# Reading a minibinder's interface with a bacterial catalase

The starting design was a 63-residue minibinder with four helices, set against a helical face of a catalase from the Terrabacteria group. The target sequence may represent only one domain.

Target: MHLFKHLRTITRHHNKVMKYCFKCGLYKQGLFHDFSKLSRTEFFNGARFYLGTKSPHYAERQKKGYSEAWMHHKGRNKHHIEYWVDINMDTHKYEPVDMPNRYLAESICDRIAATEIYNGKNVKKEDALNYFYKEGKYLEMSQLTRERMEYLLKYYVIKGPKELFKFIKKNMRNLDTQIPMEVLDEGIIKE

Starting binder: MLEEILEEIRAERVEFLGKRFLENDDDDEDDDEVLNEFMRKSPAWKRFAELYGDEEDLEMVSQ

Predicted complex (target, then binder):
């Protein structure tokens, strides 16, 4: 069990996310980001299944067939795409719904911070976008959520972090505000 | 006891980091130094390291 290492790792990650959220004007969301990770369920499982280089949810799933910590986490954290699933009244199936803008923005901050932590000195601005494409092969999300996530991650690559955070602060703090998705010069994006 | 320490760390995060990031717009700040400073100034982090940390962990929070 790796109590100290786990707590330091989640603290390091939260500090980066809070910093980026604050630059986006998401003060409350940045401040309280991932507080459920200090709950009994999530903290003890995170410390027990600590890997250092991967989410402890992966090791917990391999051992138990599912991650209790992840089930607890996704149900309490609106910045995860998996939270935004509800029953469709026409199909009678659980299907993805549109992620509200301010939580989508927190998700972007979270993803950028995670790539910086996991990739260290070798991190590239394309890393979060490339991970999103890899994840998108198996993670269901609404078409609008997918388009907005891709746009913002491309925006980060093309215009850099300062311009991204200004864009988010101006356009994405409200739940249902449309995003002005201007054409981007994708010739800058590297693979 | 562990749950109480984690709740205190949660409260200390709000007070220490919330004010710091709201007032400081300097992009030159080293994220790892901010983390280390928070851990060193936090009574709850010091208690956590004393109870659950090894010798290297204790050195990290002491100075």
């Amino acid at each position: 069990m790796h109590l100290f290492k786990h707590l330091r790792t989640i603290t390091r990650h939260h500090n980066k996310v809070m910093k980026y959220c604050f630059k986006c004007g998401l003060y409350k969301q940045g401040l309280f980001h991932d507080f459920s990770k200090l709950s009994r369920t999530e903290f003890f499982n995170g410390a027990r299944f600590y890997l250092g280089t991967k989410s402890p949810h992966y090791a917990e799933r391999q051992k138990k067939g599912y991650s209790e910590a992840w089930m607890h986490h996704k149900g309490r954290n609106k910045h995860h795409i998996e939270y935004w699933v509800d029953i469709n009244m026409d199909t009678h199936k659980y299907e993805p719904v549109d992620m509200p803008n301010r939580y989508l923005a927190e998700s972007i901050c979270d993803r950028i911070a995670a790539t910086e932590i996991y990739n260290g000195k070798n991190v590239k601005k394309e890393d979060a976008l490339n991970y999103f494409y890899k994840e998108g092969k198996y993670l269901e999300m609404s078409q609008l959520t997918r388009e907005r996530m891709e746009y913002l991650l491309k925006y980060y690559v093309i215009k850099g972090p300062k311009e991204l955070f200004k864009f988010i602060k101006k356009n994405m703090r409200n739940l249902d505000t449309q995003i002005p998705m201007e054409v981007l010069d994708e010739g800058i994006i590297k693979e | 006891m562990l749950e109480e320490i984690l709740e205190e760390i949660r409260a200390e995060r709000v007070e220490f980091l919330g004010k710091r990031f709201l007032e400081n717009d300097d992009d030159d700040e080293d994220d790892d130094e901010v983390l280390n400073e928070f851990m060193r100034k936090s009574p709850a982090w010091k208690r956590f390291a004393e109870l659950y940390g090894d010798e290297e962990d204790l050195e990290m929070v002491s100075q």

The binder's first helix lay along a largely hydrophobic strip of the target that included M18, F22, F35, L38 and F43. The following loop and second helix placed aspartates against target R12, K16, K19 and K23, while the third and fourth helices gathered around target F4.

All structures and outcomes here were computed with a model, so they are plausible but untested. Each step altered the running best, and its changes were carried forward only if predicted binding improved. Changed positions always belong to the binder.

## 1. Positions 3, 14 and 35

The changes were E to M at position 3, V to P at 14 and L to Y at 35. E3 had formed a salt bridge with target R40, V14 had grazed target L31, F32 and F35, and L35 had packed against target R8, T11 and R12.

Here is what these changes did to the binder: they sharply lowered predicted affinity. The model found no reliable pose. Proline may have disrupted the first helix, though the lost charge or bulkier tyrosine could also have contributed.

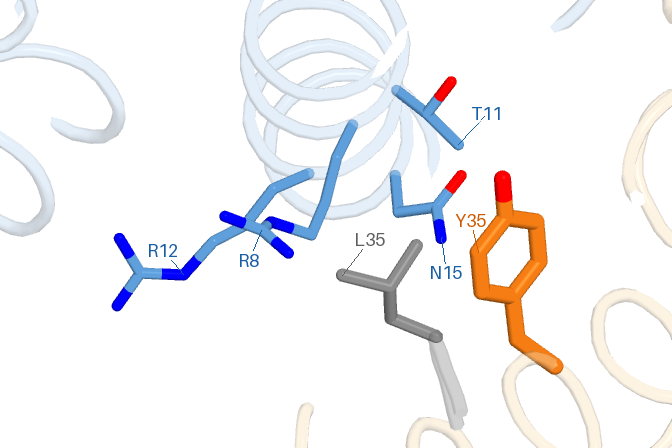
L to Y at 35, laid onto the earlier pose near target R8, T11, R12 and N15, with the old side chain gray, the new one orange and target residues blue. The close-ups each come from a single predicted structure, whose polar contacts are dashed; some don't hold up in repeat predictions, and the text doesn't count them.

## 2. Positions 27 and 45

This step changed D to V at position 27 and W to V at 45. The loop residue D27 had paired with target K23 and K162. W45, in the third helix, had covered target F4, L7, R8 and T11.

So modified, the binder was predicted to bind less readily. V27 made no lasting contact, and V45 reached only target F4. A small hydrophobic side chain probably could replace neither the charge nor the broad ring.

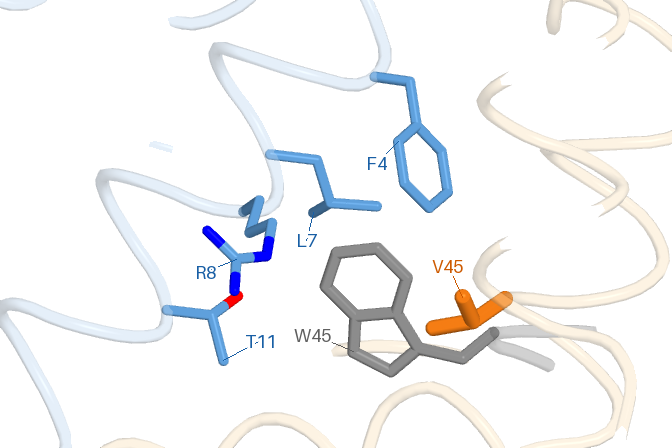
W to V at 45, with target F4, L7, R8 and T11.

## 3. Positions 31, 35 and 57

The changes were D to Q at position 31, L to W at 35 and D to F at 57. D31 had formed salt bridges with target K16 and K19, L35 had rested on target R8, T11 and R12, and D57 on target F4.

Against the running best, modelled binding was far weaker. No dependable pose emerged. Neutralizing position 31 or crowding position 35 might explain this, but the effects could not be separated.

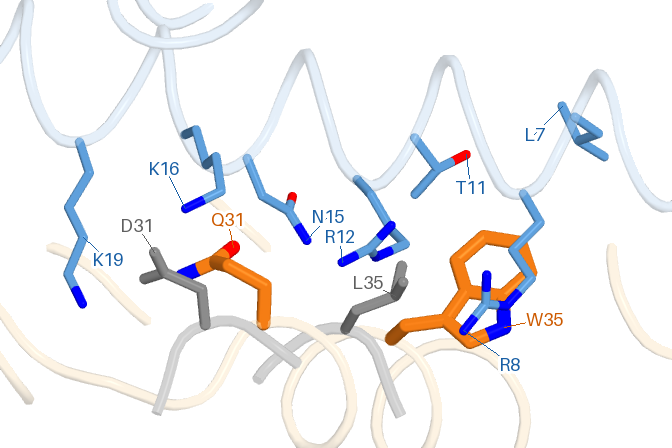
L to W at 35 and D to Q at 31, with target residues including R8, T11, R12, K16 and K19.

## 4. Positions 9, 13 and 14

Three changes fell in the first helix: I to Y at position 9, R to W at 13 and V to T at 14. R13 had packed against target H14, while I9 had only brushed target L7, and V14 target L31, F32 and F35.

As for the consequences, predicted binding roughly held, and the starting design remained the running best. Y9 packed against target L7, T11 and L38 and hydrogen-bonded to T11. W13 lay on target T11 and N15 and hydrogen-bonded to H14, while T14 met target L31. Binder R10 and F21 lost contacts, perhaps offsetting these gains.

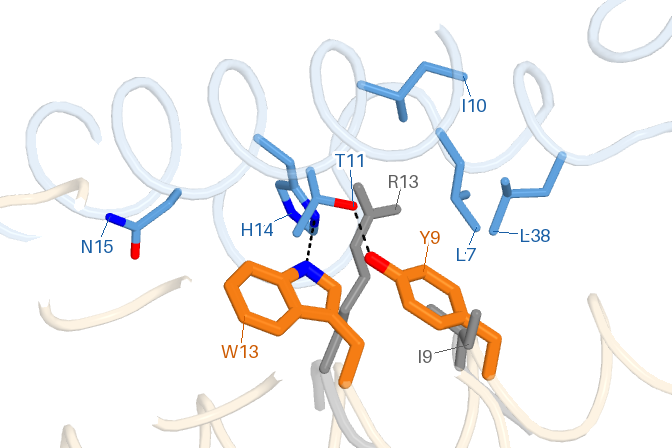
R to W at 13 and I to Y at 9, with target residues including L7, T11, H14, N15 and L38.

## 5. Positions 31 and 32

This step changed D to Y at position 31 and D to M at 32. These neighbors in the second helix had made salt bridges, D31 with target K16 and K19, and D32 with target R12.

The pair greatly lowered predicted affinity. Y31 still lay against those lysines, hydrogen-bonding to K19, and M32 touched target R12. Packing was apparently a poor substitute for complementary charge on this basic patch.

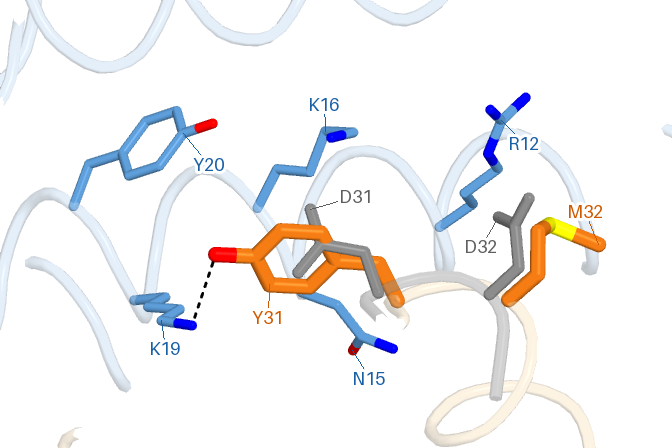
D to Y at 31 and D to M at 32, with target R12, N15, K16, K19 and Y20.

## 6. Positions 6, 31 and 48

The changes were L to D at position 6, D to R at 31 and F to R at 48. L6 had packed against target L7, L38 and F43, and F48 against target L3, F4, L7 and F43. D31 had paired with target K16 and K19.

The binder was now expected to bind far less readily, and the model could not place it with confidence. Charges on a hydrophobic surface are costly to bury, and an arginine facing lysines invites repulsion. Either could have been responsible.

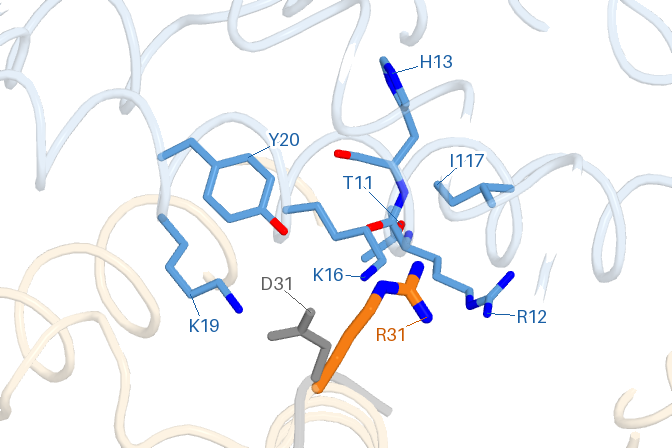
D to R at 31, laid onto the earlier pose near target residues including R12, K16 and K19.

## 7. Positions 27, 31 and 48

Here the changes were D to S at position 27, D to G at 31 and F to Y at 48. D27 had bridged to target K23 and K162, and D31 to target K16 and K19. F48 had sat among target L3, F4, L7 and F43.

Compared with the running best, predicted binding was much weaker. S27 made a backbone hydrogen bond to target K23, and G31 scarcely reached target N15. Y48 hydrogen-bonded to the backbone of target L3 but left F43. The missing salt bridges probably mattered, and glycine may also have loosened the helix.

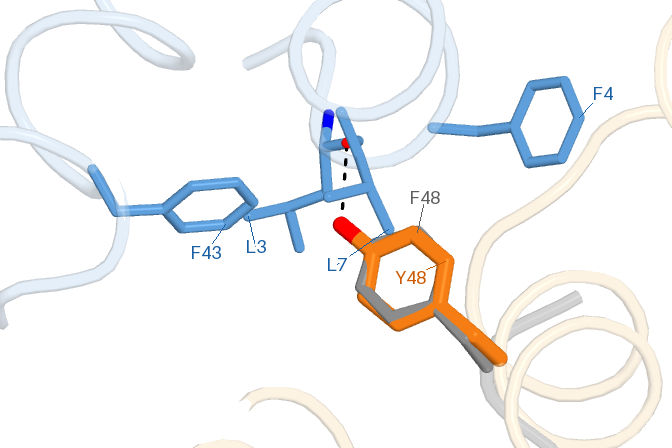
F to Y at 48, with target L3, F4, L7 and F43.

## 8. Positions 10 and 31

This step changed R to P at position 10 and D to E at 31. R10 had packed against target F35 and L38 and hydrogen-bonded to the F35 backbone. D31 had engaged target K16 and K19.

The consequence was a severe worsening of predicted binding, with no trustworthy pose. A mid-helix proline was a likely cause, so the result said little about glutamate itself.

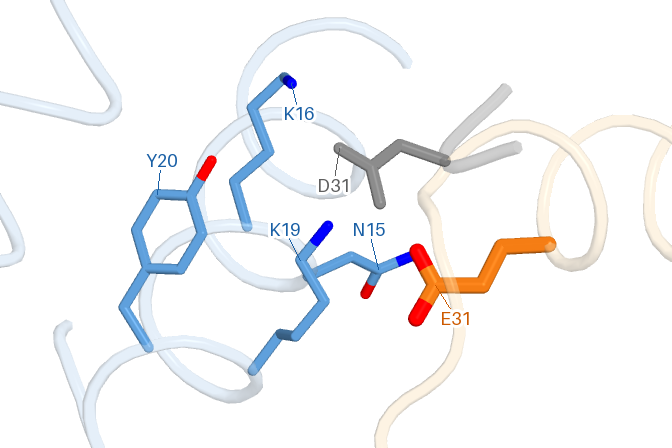
D to E at 31, laid onto the earlier pose near target N15, K16, K19 and Y20.

## 9. Positions 8 and 59

The changes were E to S at position 8, in the first helix, and E to K at 59, in the fourth. Neither glutamate had touched the target consistently.

Together they raised predicted affinity, and this design became the running best. The new residues also stayed clear of the target. Elsewhere, binder D54 gained a salt bridge to target K5, and binder R13 and L17 reached target N15, while binder R10, F38 and M39 each gave up some contact. The contacts offered no clear explanation, although the binder's reduced negative charge may have shifted how it settled.

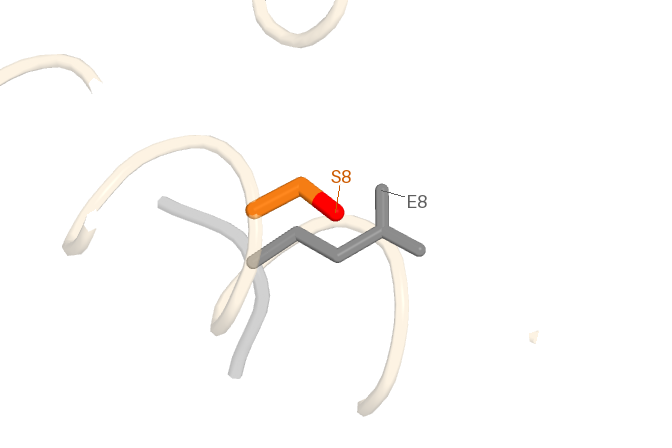
E to S at 8, with no target residue near enough to be drawn.

## 10. Positions 31 and 35

On the new running best, this step changed D to E at position 31 and L to A at 35. D31 had paired with target K16 and K19, and L35 had packed against target R8, T11 and R12.

This binder was predicted to bind much less readily. E31 touched the same lysines but kept a salt bridge only to K19, and A35 reached only target R12. Binder L22 also lost its packing on target F22 and Y27. A longer acid and a shorter hydrophobic side chain may together have unsettled the fit.

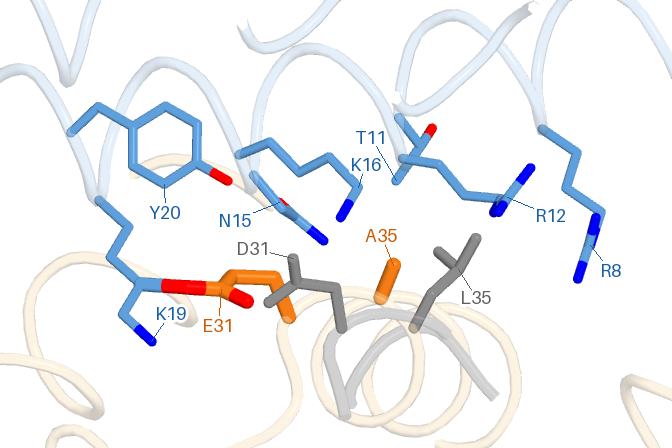
D to E at 31 and L to A at 35, with target residues including R8, T11, R12, K16 and K19.

## 11. Positions 17, 20 and 45

The changes were L to F at position 17, R to K at 20 and W to M at 45. L17 had lain on target N15 and M18, R20 had lacked a stable contact, and W45 had spanned target F4, L7, R8 and T11.

Relative to the running best, computed binding was far weaker. F17 kept the leucine's partners and K20 remained free, but M45 lost target R8 and T11. As in step 2, the reduced coverage at position 45 was a likely cause.

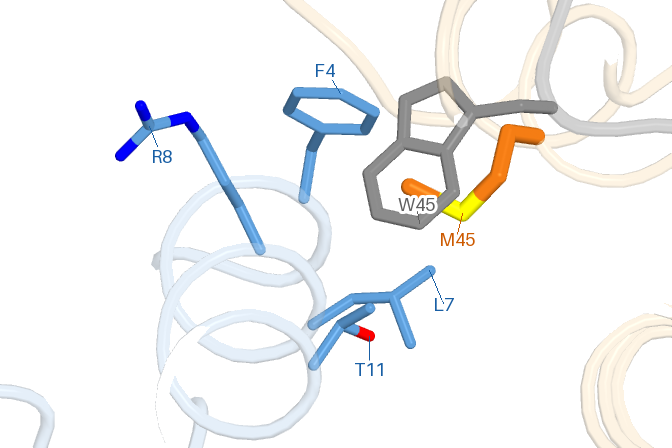
W to M at 45, with target F4, L7, R8 and T11.

## 12. Positions 13 and 35

This step changed R to L at position 13 and L to T at 35. R13 had packed against target T11 and H14 and hydrogen-bonded to H14 and N15. L35 had contacted target R8, T11 and R12.

The result was that predicted binding worsened. L13 kept the packing but could not make the hydrogen bonds. T35 gained a hydrogen bond to target N15 but left R8, and binder D54 and D57 lost their salt bridges to target K5. These losses probably outweighed the gains.

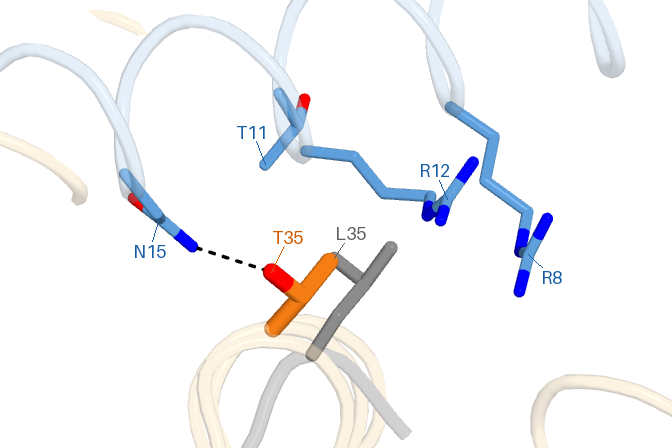
L to T at 35, with target R8, T11, R12 and N15.

## 13. Positions 17, 21 and 39

The changes were L to F at position 17, F to Y at 21 and M to Q at 39. L17 had touched target N15 and M18, F21 target M18, K19 and F22, and M39 target R8.

These changes raised predicted affinity, and all three entered the running best. F17 again lay on target N15 and M18, Y21 packed against target N15, K19 and F22, and Q39 only skimmed target F4 and R8. Tyrosine may have suited this partly polar surface, but no change was tested alone. The presence of F17 here suggested that it was not the main problem in step 11.

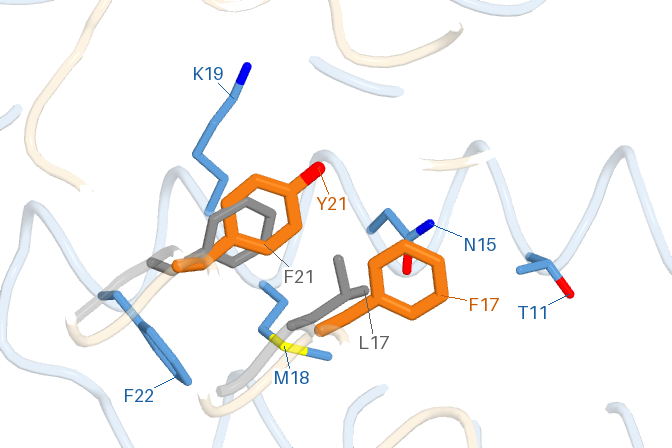
F to Y at 21 and L to F at 17, with target T11, N15, M18, K19 and F22.

## 14. Positions 56 and 57

In the fourth helix, this step changed E to M at position 56 and D to Q at 57. E56 had just reached target K5, while D57 had formed a salt bridge with it and packed against target F4.

The binder was then expected to bind far less readily. M56 made no persistent contact, and Q57 kept only target F4. Binder D54 lost its bridge to target K5 too, suggesting that these acidic residues had worked as a cluster.

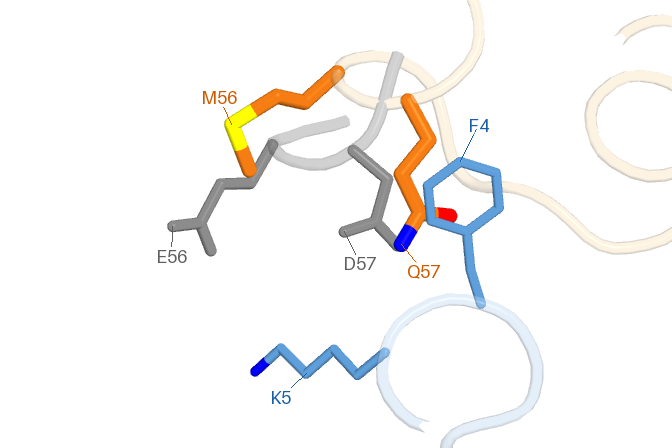
D to Q at 57 and E to M at 56, with target F4 and K5.

## 15. Positions 13 and 32

The changes were R to L at position 13 and D to A at 32. R13 had rested on target T11 and hydrogen-bonded to T11 and H14. D32 had paired with target R12.

Against the running best, modelled binding was weaker. L13 retained only the packing on target T11, and A32 had no steady partner. Both changes removed polar interactions, so either could account for the decline.

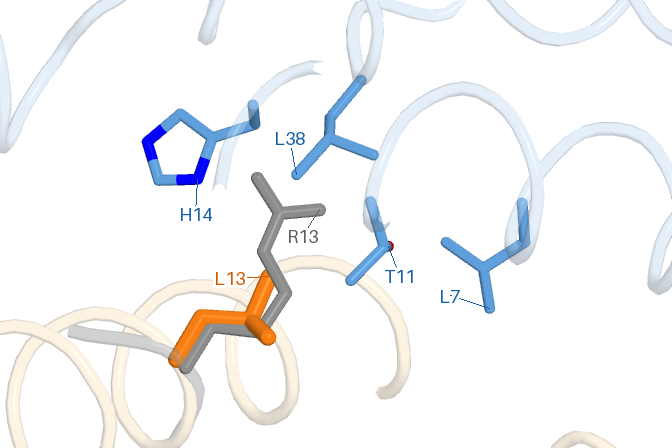
R to L at 13, with target L7, T11, H14 and L38.

## 16. Positions 10, 22 and 48

This step changed R to K at position 10, L to I at 22 and F to Y at 48. R10 had packed against target F35 and L38, L22 against target F22 and Y27, and F48 against target L3, F4, L7 and F43.

Predicted binding worsened greatly as a result. K10 and Y48 kept their predecessors' partners, and Y48 added hydrogen bonds to the backbone of target L3 and F4. I22 lost target Y27, and binder R13 left target T11. The contacts did not fully explain so large a drop, though burying a hydroxyl in a hydrophobic site may have been costly.

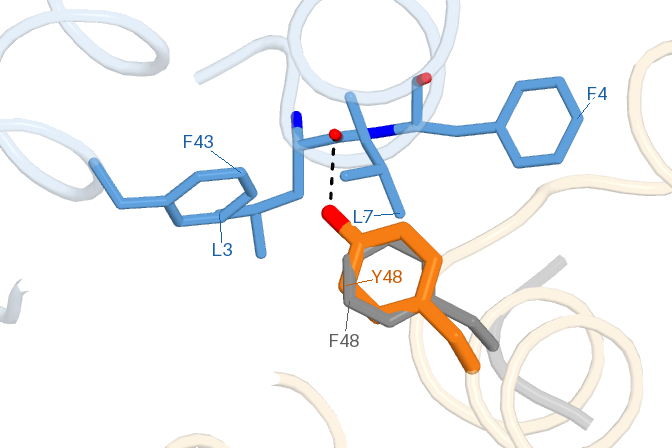
F to Y at 48, with target L3, F4, L7 and F43.

## 17. Positions 17, 31 and 48

The changes were F to G at position 17, D to E at 31 and F to H at 48. F17 had covered target N15 and M18, D31 had bridged to target K16 and K19, and F48 had contacted target L3, F4, L7 and F43.

This combination sharply lowered predicted affinity. G17 hardly met target M18 and F22. E31 kept the salt bridges, and H48 kept its neighbors while hydrogen-bonding to the backbone of target L3. The gap left by glycine and the more polar ring at 48 were plausible causes.

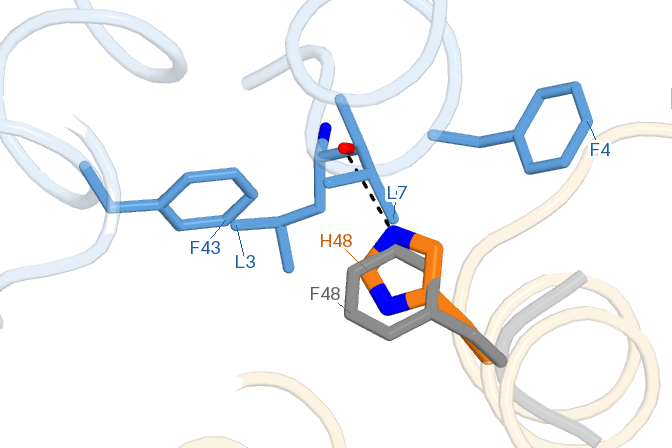
F to H at 48, with target L3, F4, L7 and F43.

## 18. Positions 22, 32 and 39

This step changed L to F at position 22, D to V at 32 and Q to N at 39. L22 had packed against target F22 and Y27, D32 had paired with target R12, and Q39 had grazed target F4 and R8.

The binder was predicted to bind less readily. Its new phenylalanine kept the leucine's partners, while V32 and N39 made no lasting contact. As in steps 5 and 15, losing the salt bridge to target R12 offered a likely explanation.

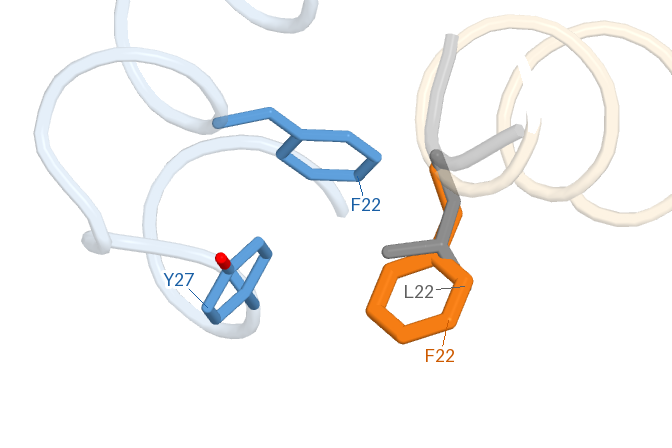
L to F at binder position 22, with target F22 and Y27.

## The best design and what the target favors

The best design came from step 13. It carried E to S at position 8, L to F at 17, F to Y at 21, M to Q at 39 and E to K at 59. Its interface was modelled with confidence, and its predicted binding was far better than at the start.

Final binder: MLEEILESIRAERVEFFGKRYLENDDDDEDDDEVLNEFQRKSPAWKRFAELYGDEEDLKMVSQ

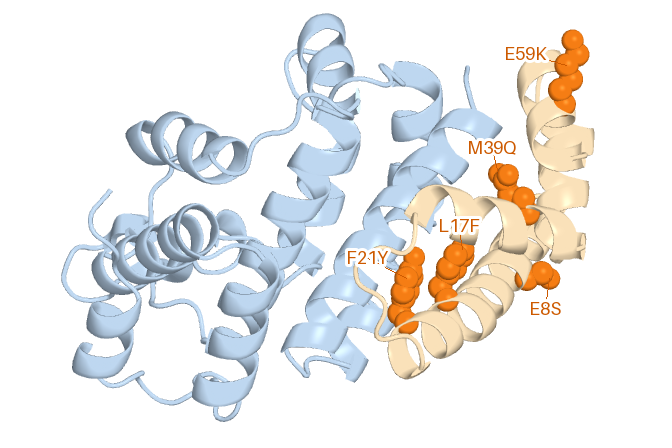
The whole final complex, with the target pale blue, the binder pale orange and side chains that differ from the start as orange spheres.

The predictions favored large hydrophobic rings around target F4 and L7, with tryptophan at binder position 45 and phenylalanine at 48. Leucine at 35 suited the surface formed by target R8 and R12, and leucine at 22 suited target F22 and Y27. Phenylalanine at 17 and tyrosine at 21 were accommodated near target N15, as was a hydrogen bond donor at 13 beside target H14.

They also favored acidic side chains facing the target's basic ones: binder D27 for target K23, D31 for K16 and K19, D32 for R12, and D54 and D57 for K5. Every design that replaced D31 had much weaker predicted binding, even with glutamate. Acids that made no contact, at 8 and 59, were dispensable.

Because changes always came in groups, these preferences remained inferences. The predictions argued against removing the paired acids, shrinking position 45, making 48 more polar, resizing 35 in either direction, and putting proline or glycine in the contacting helices.